Interviewer: Let's open on the surface the binder covers. The target is a core-binding domain-containing protein from Archaea, and the binder is a minibinder of 92 residues. These are the two sequences at the outset.
Target sequence: MLDLHRYGAKYESGKRFVLNSSLSQHNKDLILKFDQHMQLIGVGKPRIMKYFDKITRLGIWLNKDFEQATKEDIEKVVISIHQRIDLAKATKIDYNIILKRFYKWLLGHEEEYPRQVKWLKTLG
Starting binder sequence: DRFLENYNFLYRILRERGGFSEDEARFIIEEIISMLYEQGIDFAKLSPSELRKVLKEFLYYYFLFDDDDDDDDDDDDYEFLKYFLKYIFFDD

Computed backbone of the complex, before any changes:
């Protein structure tokens, strides 16, 4: 049986992935602020590690400051993700969930999904 | 060598039933091996039923376990993930 509480040891490696990425420093700082937010509300470090990986990739694909992304910018990235043949359906859904949670914190003031991501549904 | 046999057992499940890419499947298996090693468990000695059990535990943890329920407005996404995980592991 796996001891899932020990998995958090990879958190530092995930943080290093953000810092070593090609993202702008502005976007790196936002991801690190989201990390602090997640820790304050009790999100486990293994979950935060997944957010580091996925949000970094999203930022690279958006190629602009996160808060400057329009609904149309995010639609294009989501379509691109859904069309990939190298991602499982579960992974594609996970990206949608992560986008919605990140933007809720970033632009929704933690209370509601902002218009940039409110439209996202993964089931057809 | 049971290591390779066990690796390929999980890889086949992940690729064929899970639809995971080569890179995604390798990542998942390597994380499982790493976690078992930290617990002093030899991956090469696991039975097929133990392999299925650890894979199930990891995937539920990876996709579902850390999600808090109090602000989830997107139950449809989580219902798909629950169905998906059942599909991978249950006799059909």
């Amino acid at each position: 049986m796996l001891d899932l509480h020990r998995y958090g040891a990879k958190y530092e490696s995930g943080k290093r992935f953000v810092l070593n990425s090609s993202l702008s420093q502005h976007n790196k700082d936002l991801i690190l602020k989201f990390d602090q937010h997640m820790q304050l509300i009790g999100v486990g470090k293994p979950r935060i590690m997944k957010y580091f990986d996925k949000i970094t990739r999203l930022g690279i694909w958006l190629n602009k400051d996160f808060e400057q992304a329009t609904k149309e910018d995010i639609e294009k990235v989501v379509i691109s993700i859904h069309q990939r043949i190298d991602l499982a359906k579960a992974t594609k859904i996970d990206y949608n969930i992560i986008l919605k949670r990140f933007y809720k914190w970033l632009l929704g003031h933690e209370e509601e999904y902002p218009r940039q991501v409110k439209w996202l549904k993964t089931l057809g | 060598d049971r290591f390779l046999e066990n690796y390929n057992f999980l890889y086949r499940i992940l690729r064929e039933r899970g639809g995971f890419s080569e890179d995604e499947a390798r990542f998942i298996i390597e994380e499982i091996i790493s976690m078992l090693y930290e617990q002093g468990i030899d991956f090469a000695k696991l039975s097929p039923s133990e392999l299925r059990k650890v894979l199930k535990e990891f995937l539920y943890y990876y996709f579902l376990f850390d999600d808090d329920d109090d602000d989830d407005d997107d139950d449809d996404d989580y219902e798909f993930l629950k169905y998906f995980l059942k599909y991978i592991f249950f006799d059909d």
What does that surface offer?

Designer: Two kinds of ground. One is the target's leading strand of residues, Met1 to Tyr7, which is greasy in places and has exposed backbone. The other is a set of helices with small or greasy residues, such as the target's Ala90, Ile93 and Ile97, ringed by positive charge from its Lys10, Arg47, Lys50, Lys100, Arg101 and Lys104. The binder's helices 2 and 3 cover the leading strand, while helices 3 and 4 reach the greasy patch. An acidic loop between those two helices faces some of the positive residues. Everything we say about structure or binding is computed, not measured, so none of it is an experimental finding.

Interviewer: Trial 1 makes two replacements, isoleucine 13 to leucine in helix 1 and methionine 35 to leucine in helix 2. Is predicted binding preserved?

Designer: Yes, it is essentially preserved in the model, and the parent sequence stays as it was. Residue 13 has no steady contact with the target before or after. Met35 touches the target's Leu2, Leu4 and Tyr7, whereas Leu35 keeps only Tyr7. One greasy side chain takes over from another, which may be why so little changes.

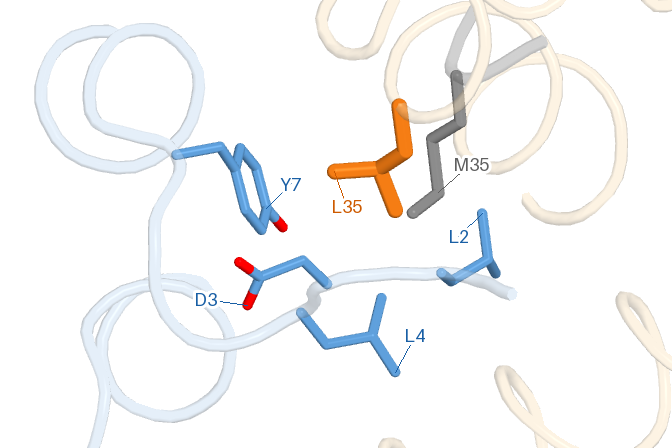
Methionine 35 to leucine, with the old side chain in gray, the new one in orange and the target's Leu2, Asp3, Leu4 and Tyr7 in blue. Here and below, any dashes link polar atoms that lie close in one sampled model; a bond that most other predictions lack is treated as absent in the text.

Interviewer: Trial 2 is aspartate 77 to asparagine, in helix 4. How does it alter the interaction with the target?

Designer: The interaction is predicted to be enhanced, so Asn77 enters the parent sequence. Asp77 rests against the target's Ile93 and Ile97. Asn77 keeps both and adds contact and hydrogen bonds with the target's Thr122. A likely reason is that the neutral amide suits this polar edge better than a negative charge does.

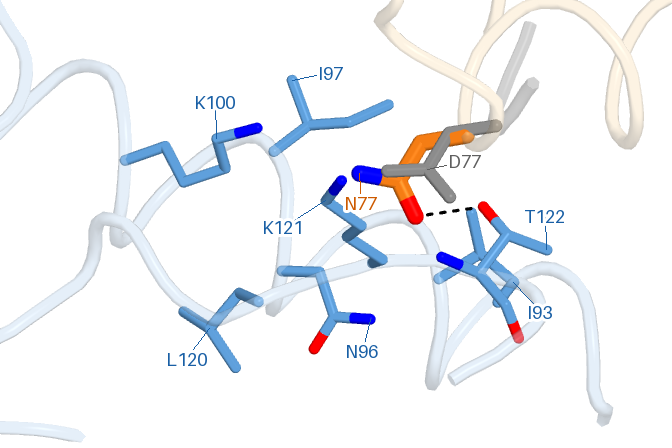
Aspartate 77 to asparagine, beside the target's Ile93, Asn96, Ile97, Lys100, Leu120, Lys121 and Thr122.

Interviewer: Trial 3 combines serine 34 to aspartate and methionine 35 to leucine, both in helix 2, with tyrosine 78 to valine in helix 4. Is this predicted to be a stronger binder than the parent sequence, or a weaker one?

Designer: A stronger binder, by prediction, and all three replacements are carried forward. Ser34 only grazes the target's Lys10, while Asp34 forms a salt bridge with it. Leu35 touches the target's Leu2 and Tyr7, where Met35 touched Leu4 and Tyr7. Val78 stays against Ile97 but gives up tyrosine's hydrogen bond to the target's Arg101. The new pairing of opposite charges at Lys10 is the most plausible gain, though the trial can't separate the three.

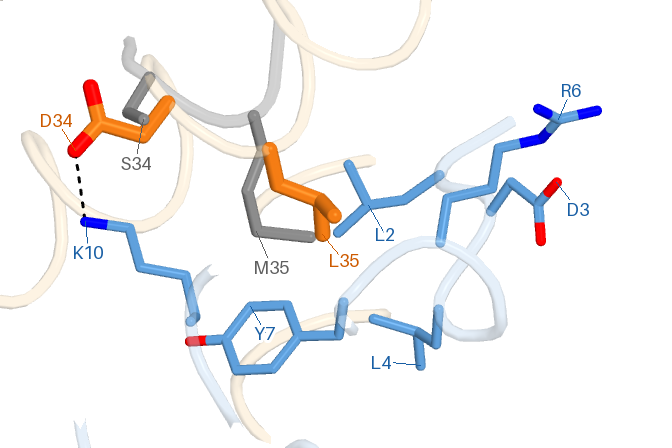
Serine 34 to aspartate and methionine 35 to leucine, near the target's Leu2, Asp3, Leu4, Arg6, Tyr7 and Lys10.

Interviewer: Trial 4 is phenylalanine 63 to histidine, in helix 3. How does it change predicted affinity?

Designer: It probably lowers it, and by a lot, so Phe63 stays. Phe63 lies against the target's Ala90 and Asp94. With histidine, the model no longer settles on a reliable placement, so there are no new contacts to compare. I'd infer that a more polar ring is a poor stand-in for phenylalanine's greasy one here.

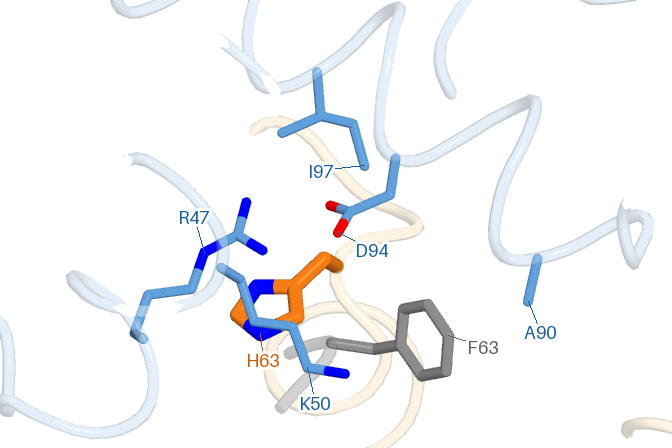
Phenylalanine 63 to histidine, facing the target's Arg47, Lys50, Ala90, Asp94 and Ile97.

Interviewer: Trial 5 pairs glutamate 31 to phenylalanine in helix 2 with phenylalanine 80 to leucine in helix 4. Does the pair make the binder stick better in the predictions?

Designer: No, predicted binding becomes much worse, and the parent sequence is kept. Glu31 has a salt bridge with the target's Lys10 and a hydrogen bond to its Tyr7. Phe80 covers the target's Lys89 and Ile93. The modelled complex is too uncertain to show what replaces those contacts. Phenylalanine can't form glutamate's salt bridge, which may contribute, but the two replacements aren't tested apart.

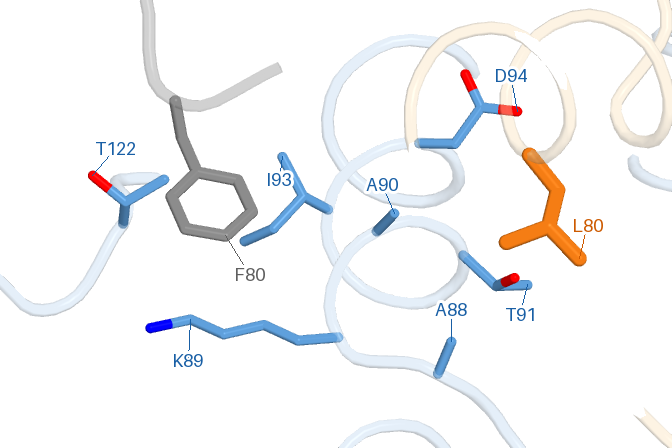
Phenylalanine 80 to leucine, laid onto the earlier pose near the target's Ala88, Lys89, Ala90, Thr91, Ile93, Asp94 and Thr122.

Interviewer: Trial 6 is aspartate 69 to serine, in the acidic loop. Is predicted binding preserved?

Designer: Yes, it's essentially preserved, and Asp69 remains in the parent sequence. Neither side chain holds a steady contact with the target. Removing a charge that isn't engaged would be expected to matter little.

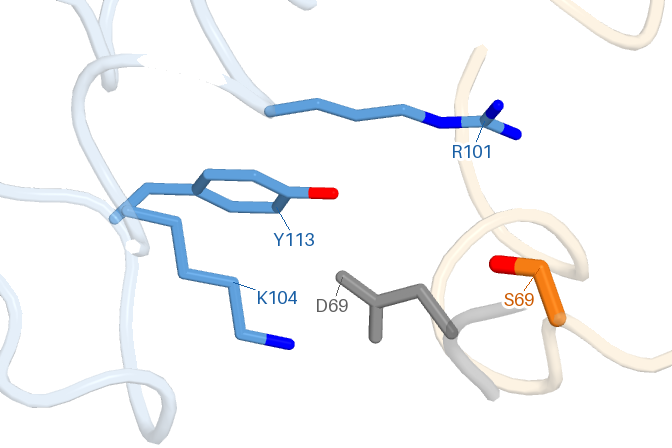
Aspartate 69 to serine, with the target's Arg101, Lys104 and Tyr113.

Interviewer: Trial 7 is glutamate 57 to arginine, in helix 3. What does it do to the interaction?

Designer: The interaction is predicted to be severely diminished, so Glu57 stays. Its side chain touches the target's Met1 and hydrogen-bonds to the backbone of Leu2. The arginine version has no dependable modelled pose. Arginine is longer and reverses the charge, which probably disrupts that arrangement.

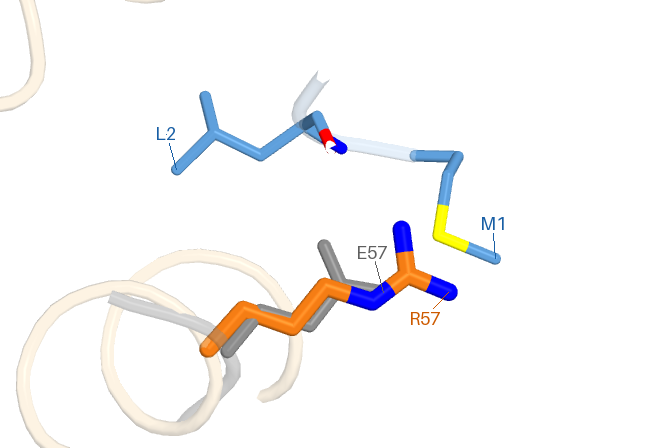
Glutamate 57 to arginine, laid onto the earlier pose beside the target's Met1 and Leu2.

Interviewer: Trial 8 makes three replacements: aspartate 71 to glutamate in the loop, then asparagine 77 to aspartate and phenylalanine 80 to tyrosine in helix 4. Is it a stronger or weaker binder by prediction?

Designer: Neither; it is expected to bind about equally, and the parent sequence doesn't change. Glu71 loses the salt bridge Asp71 had with the target's Lys104. Asp77 gives up contact and a hydrogen bond with Asn96 but gains a salt bridge with Lys100. Tyr80 keeps phenylalanine's contacts with Lys89 and Ile93. The gains and losses may offset each other, but the set hides what each replacement does.

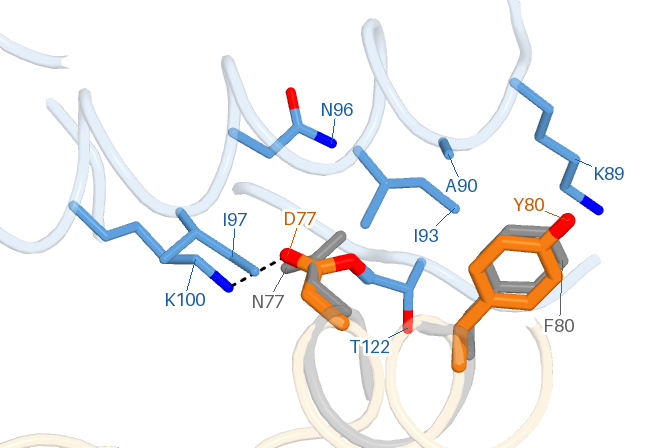
Asparagine 77 to aspartate and phenylalanine 80 to tyrosine, near the target's Lys89, Ala90, Ile93, Asn96, Ile97, Lys100 and Thr122.

Interviewer: Trial 9 is phenylalanine 65 to glycine, in the loop just after helix 3. How does it change predicted affinity?

Designer: It probably raises it, and Gly65 joins the parent sequence. The residue itself only brushes the target's Arg47, before and after. The differences are next door: the backbones of Tyr61 and Tyr62 now hydrogen-bond to Arg47, and Tyr61 also rests on it. The loop's Asp71 loses its salt bridge with Lys104. Glycine is small and flexible, which may let this turn settle more comfortably.

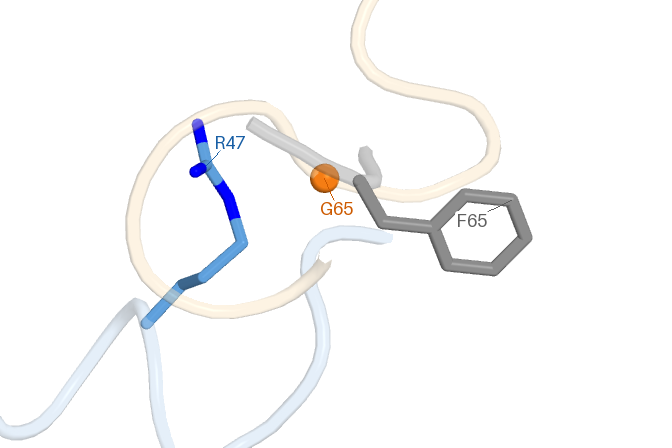
Phenylalanine 65 to glycine, near the target's Arg47.

Interviewer: Trial 10 pairs phenylalanine 63 to lysine in helix 3 with aspartate 68 to glutamine in the loop. Does it make the binder stick better in the predictions?

Designer: No, predicted binding gets far worse, and neither replacement is kept. Phe63 covers the target's Ala90 and Asp94, while Asp68 has salt bridges with Arg47 and Arg101. No trustworthy pose emerges for the pair. Lysine puts a charge where a greasy ring sat, in line with the histidine result, but the loss of Asp68 could also contribute.

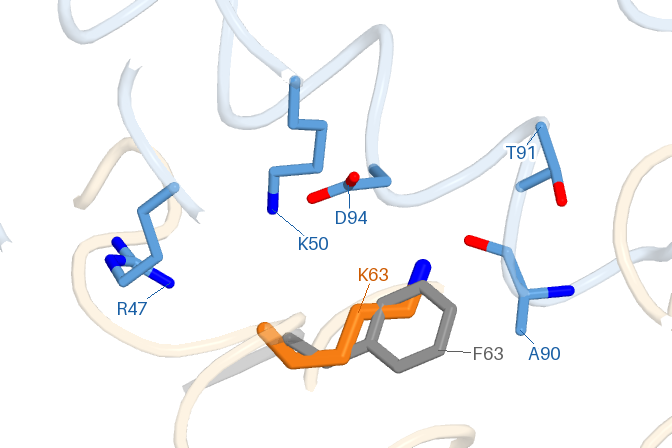
Phenylalanine 63 to lysine, laid onto the earlier pose near the target's Arg47, Lys50, Ala90, Thr91 and Asp94.

Interviewer: Trial 11 pairs glutamine 39 to arginine in helix 2 with phenylalanine 84 to methionine in helix 4. Is predicted binding preserved?

Designer: No, it's greatly reduced, and the parent sequence stands. Gln39's side chain hydrogen-bonds to the backbone of the target's Met1 and Asp3, and it also touches Leu2. Arg39 has no steady contact at all. Met84 still reaches Ala90 and adds Lys89. The whole binder shifts, and Tyr61 loses its hydrogen bonds to Gly44 and Arg47. The lost contacts point toward position 39, but this pair alone can't prove it.

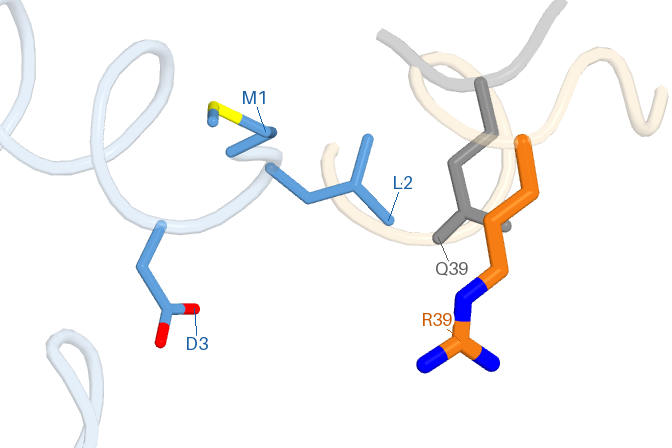
Glutamine 39 to arginine, beside the target's Met1, Leu2 and Asp3.

Interviewer: Trial 12 is glutamine 39 to histidine, on its own. How does it alter the interaction?

Designer: The interaction is predicted to be strongly diminished, so Gln39 stays. The same hydrogen bonds to the backbone of the target's Met1 and Asp3 are at stake, and the model finds no reliable pose with histidine. Its ring has a different shape from glutamine's slim amide and probably can't replace those bonds.

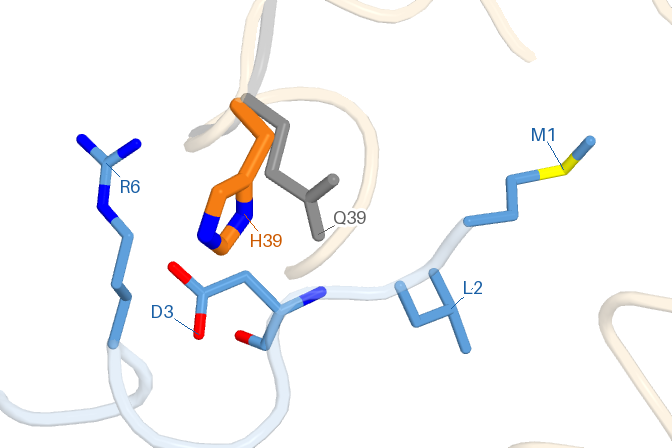
Glutamine 39 to histidine, laid onto the earlier pose near the target's Met1, Leu2, Asp3 and Arg6.

Interviewer: Trial 13 is tyrosine 61 to glutamate, in helix 3. Stronger or weaker than the parent sequence, by prediction?

Designer: Neither; predicted binding is equivalent, and Tyr61 is retained. Glu61 still touches the target's Leu4, Gly44 and Pro46, and its side chain still hydrogen-bonds to Gly44's backbone. Contacts with Arg47 disappear, including those from the backbones of Tyr62 and Phe63. Meanwhile the binder's Glu38 gains hydrogen bonds to the backbone of the target's Ala9 and Lys10. That exchange may explain the balance.

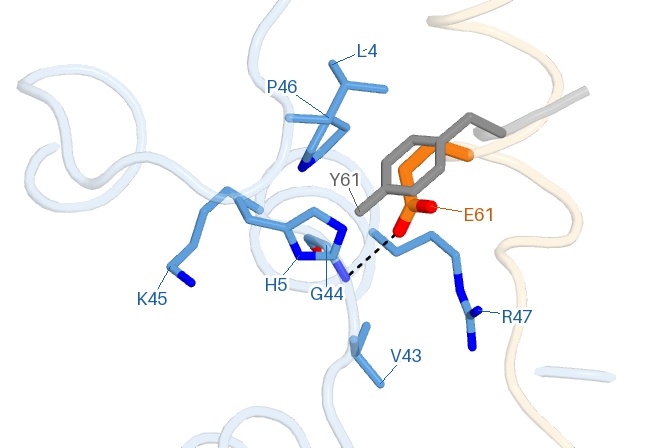
Tyrosine 61 to glutamate, near the target's Leu4, His5, Val43, Gly44, Lys45, Pro46 and Arg47.

Interviewer: Trial 14 combines phenylalanine 27 to isoleucine in helix 2, phenylalanine 63 to serine in helix 3 and aspartate 75 to tyrosine in the loop. How does it change predicted affinity?

Designer: It probably lowers it sharply, and none of the three is adopted. Phe27 touches the target's Met49, Phe63 covers Ala90 and Asp94, and Asp75 has a salt bridge with Lys100. The variant has no dependable pose. Serine is small and polar, so losing the ring at 63 is a reasonable suspect, but the blame can't be divided.

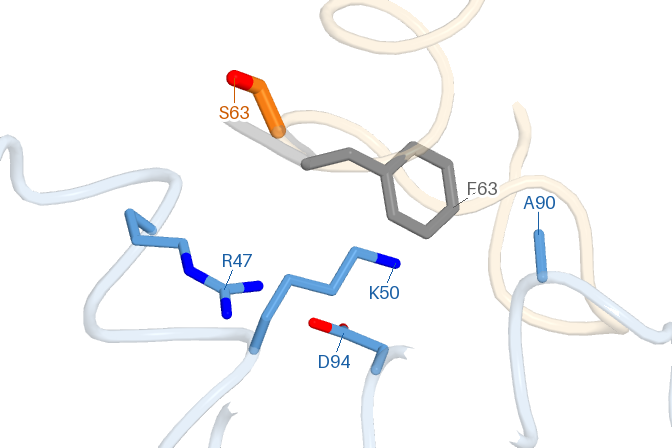
Phenylalanine 63 to serine, near the target's Arg47, Lys50, Ala90 and Asp94.

Interviewer: Trial 15 is asparagine 77 to aspartate, this time alone. Does it make the binder stick better in the predictions?

Designer: No, it makes predicted binding worse, so Asn77 stays. Asp77 gains a salt bridge with the target's Lys100 and keeps hydrogen bonds to Thr122. It loses contact with Asn96 and Lys121, along with hydrogen bonds to Asn96 and to the backbone of Leu120. This reverses trial 2 and agrees with it: one salt bridge doesn't seem to repay the amide's wider set of contacts.

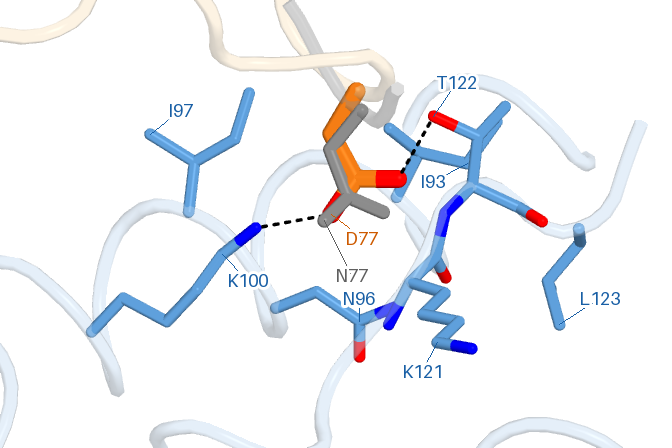
Asparagine 77 to aspartate, near the target's Ile93, Asn96, Ile97, Lys100, Lys121, Thr122 and Leu123.

Interviewer: Trial 16 pairs tyrosine 62 to phenylalanine in helix 3 with asparagine 77 to lysine in helix 4. Is predicted binding preserved?

Designer: No, it's heavily reduced, and the parent sequence holds. Tyr62 lies on the target's Lys50, and its backbone hydrogen-bonds to Arg47 and Lys50. Asn77 has the polar contacts just described. The model offers no firm pose for the pair. Lys77 would bring positive charge close to the target's Lys100 and Lys121, a likely source of repulsion, though the change at 62 isn't ruled out.

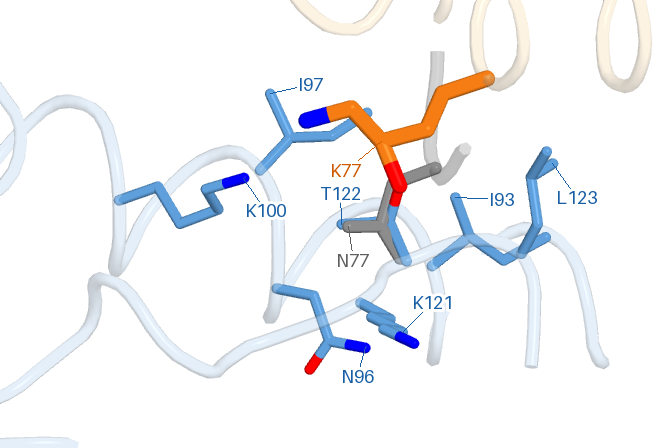
Asparagine 77 to lysine, near the target's Ile93, Asn96, Ile97, Lys100, Lys121, Thr122 and Leu123.

Interviewer: Trial 17 is leucine 81 to valine, in helix 4. What does it do to the interaction?

Designer: The interaction is predicted to be drastically diminished, and Leu81 stays. Leu81 sits against the target's Ala90, Ile93 and Ile97, in the greasy patch. Valine is also greasy but shorter, so it may fill the space less well. That alone hardly accounts for so large a drop, and without a reliable pose the contacts can't say more.

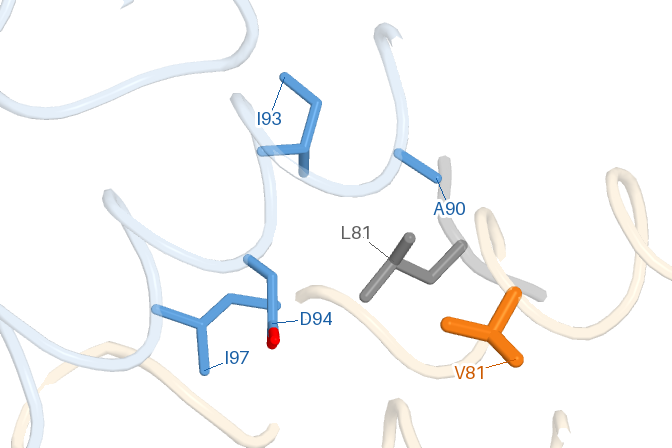
Leucine 81 to valine, laid onto the earlier pose near the target's Ala90, Ile93, Asp94 and Ile97.

Interviewer: Trial 18 is valine 78 to isoleucine, also in helix 4. Stronger or weaker, by prediction?

Designer: Neither; it's expected to bind equivalently, and Val78 remains. Both side chains rest on the target's Ile97. Asn77's backbone loses a hydrogen bond to Thr122, with no clear predicted cost. The extra carbon adds no new contact, which fits the flat result.

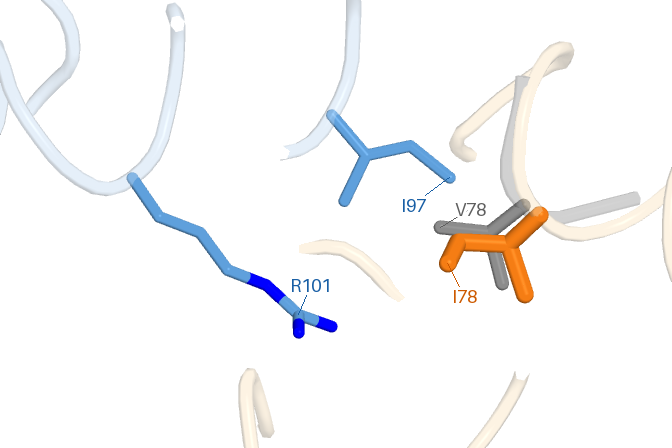
Valine 78 to isoleucine, near the target's Ile97 and Arg101.

Interviewer: Trial 19 pairs serine 21 to threonine, in the loop before helix 2, with aspartate 76 to proline at the start of helix 4. How does it change predicted affinity?

Designer: It probably raises it, and both replacements enter the parent sequence. Ser21's side chain hydrogen-bonds to the backbone of the target's Asp86; Thr21 instead rests on Asp86 and Leu87. Pro76 loses the backbone hydrogen bond Asp76 made to Thr122. Elsewhere, Asp69 gains a salt bridge with Arg47 and Asp71 gains one with Arg101. Those new charge pairs may help, but which replacement brings them about is unresolved.

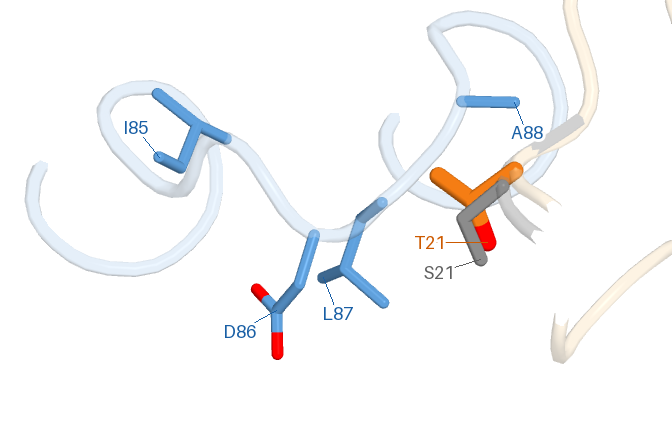
Serine 21 to threonine, near the target's Ile85, Asp86, Leu87 and Ala88.

Interviewer: So where does the parent sequence end up?

Designer: The trial 19 sequence is the overall best, and it's predicted to bind far more strongly than the starting one.
Final binder sequence: DRFLENYNFLYRILRERGGFTEDEARFIIEEIIDLLYEQGIDFAKLSPSELRKVLKEFLYYYFLGDDDDDDDDDDPNVEFLKYFLKYIFFDD

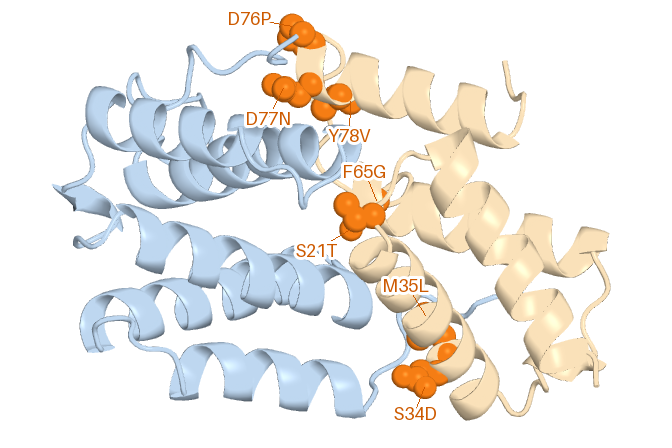
The whole final complex, with the target in pale blue, the binder in pale orange and the side chains that differ from the start as orange spheres.

Interviewer: What does this target want from a binder, then?

Designer: The predictions favor three things. Along the target's leading strand, they favor side chains that hydrogen-bond to exposed backbone: glutamine at 39 and glutamate at 57. Histidine at 39 and arginine at 57 each fail badly alone. Nearby, acids at 31 and 34 suit the target's Lys10, though neither position is tested by itself.

On the greasy patch, they favor phenylalanine at 63 and leucine at 81. Histidine at 63 is costly alone, and lysine and serine there appear only in failing combinations. Even valine is too great a change at 81. Position 80 seems to accept tyrosine as well as phenylalanine, while position 78 takes valine or isoleucine.

At the polar edge by Thr122, they favor asparagine at 77; aspartate there is weaker when tested alone. Glycine suits the turn at 65. The acidic loop matches the target's positive rim, but not every acid is essential, since serine at 69 costs nothing in its trial.

What to avoid, on these predictions, is polar groups at 63, a shortened side chain at 81, and added positive charge facing the target's own lysines and arginines. The evidence for that last point is partly shared with other replacements, so it deserves some caution.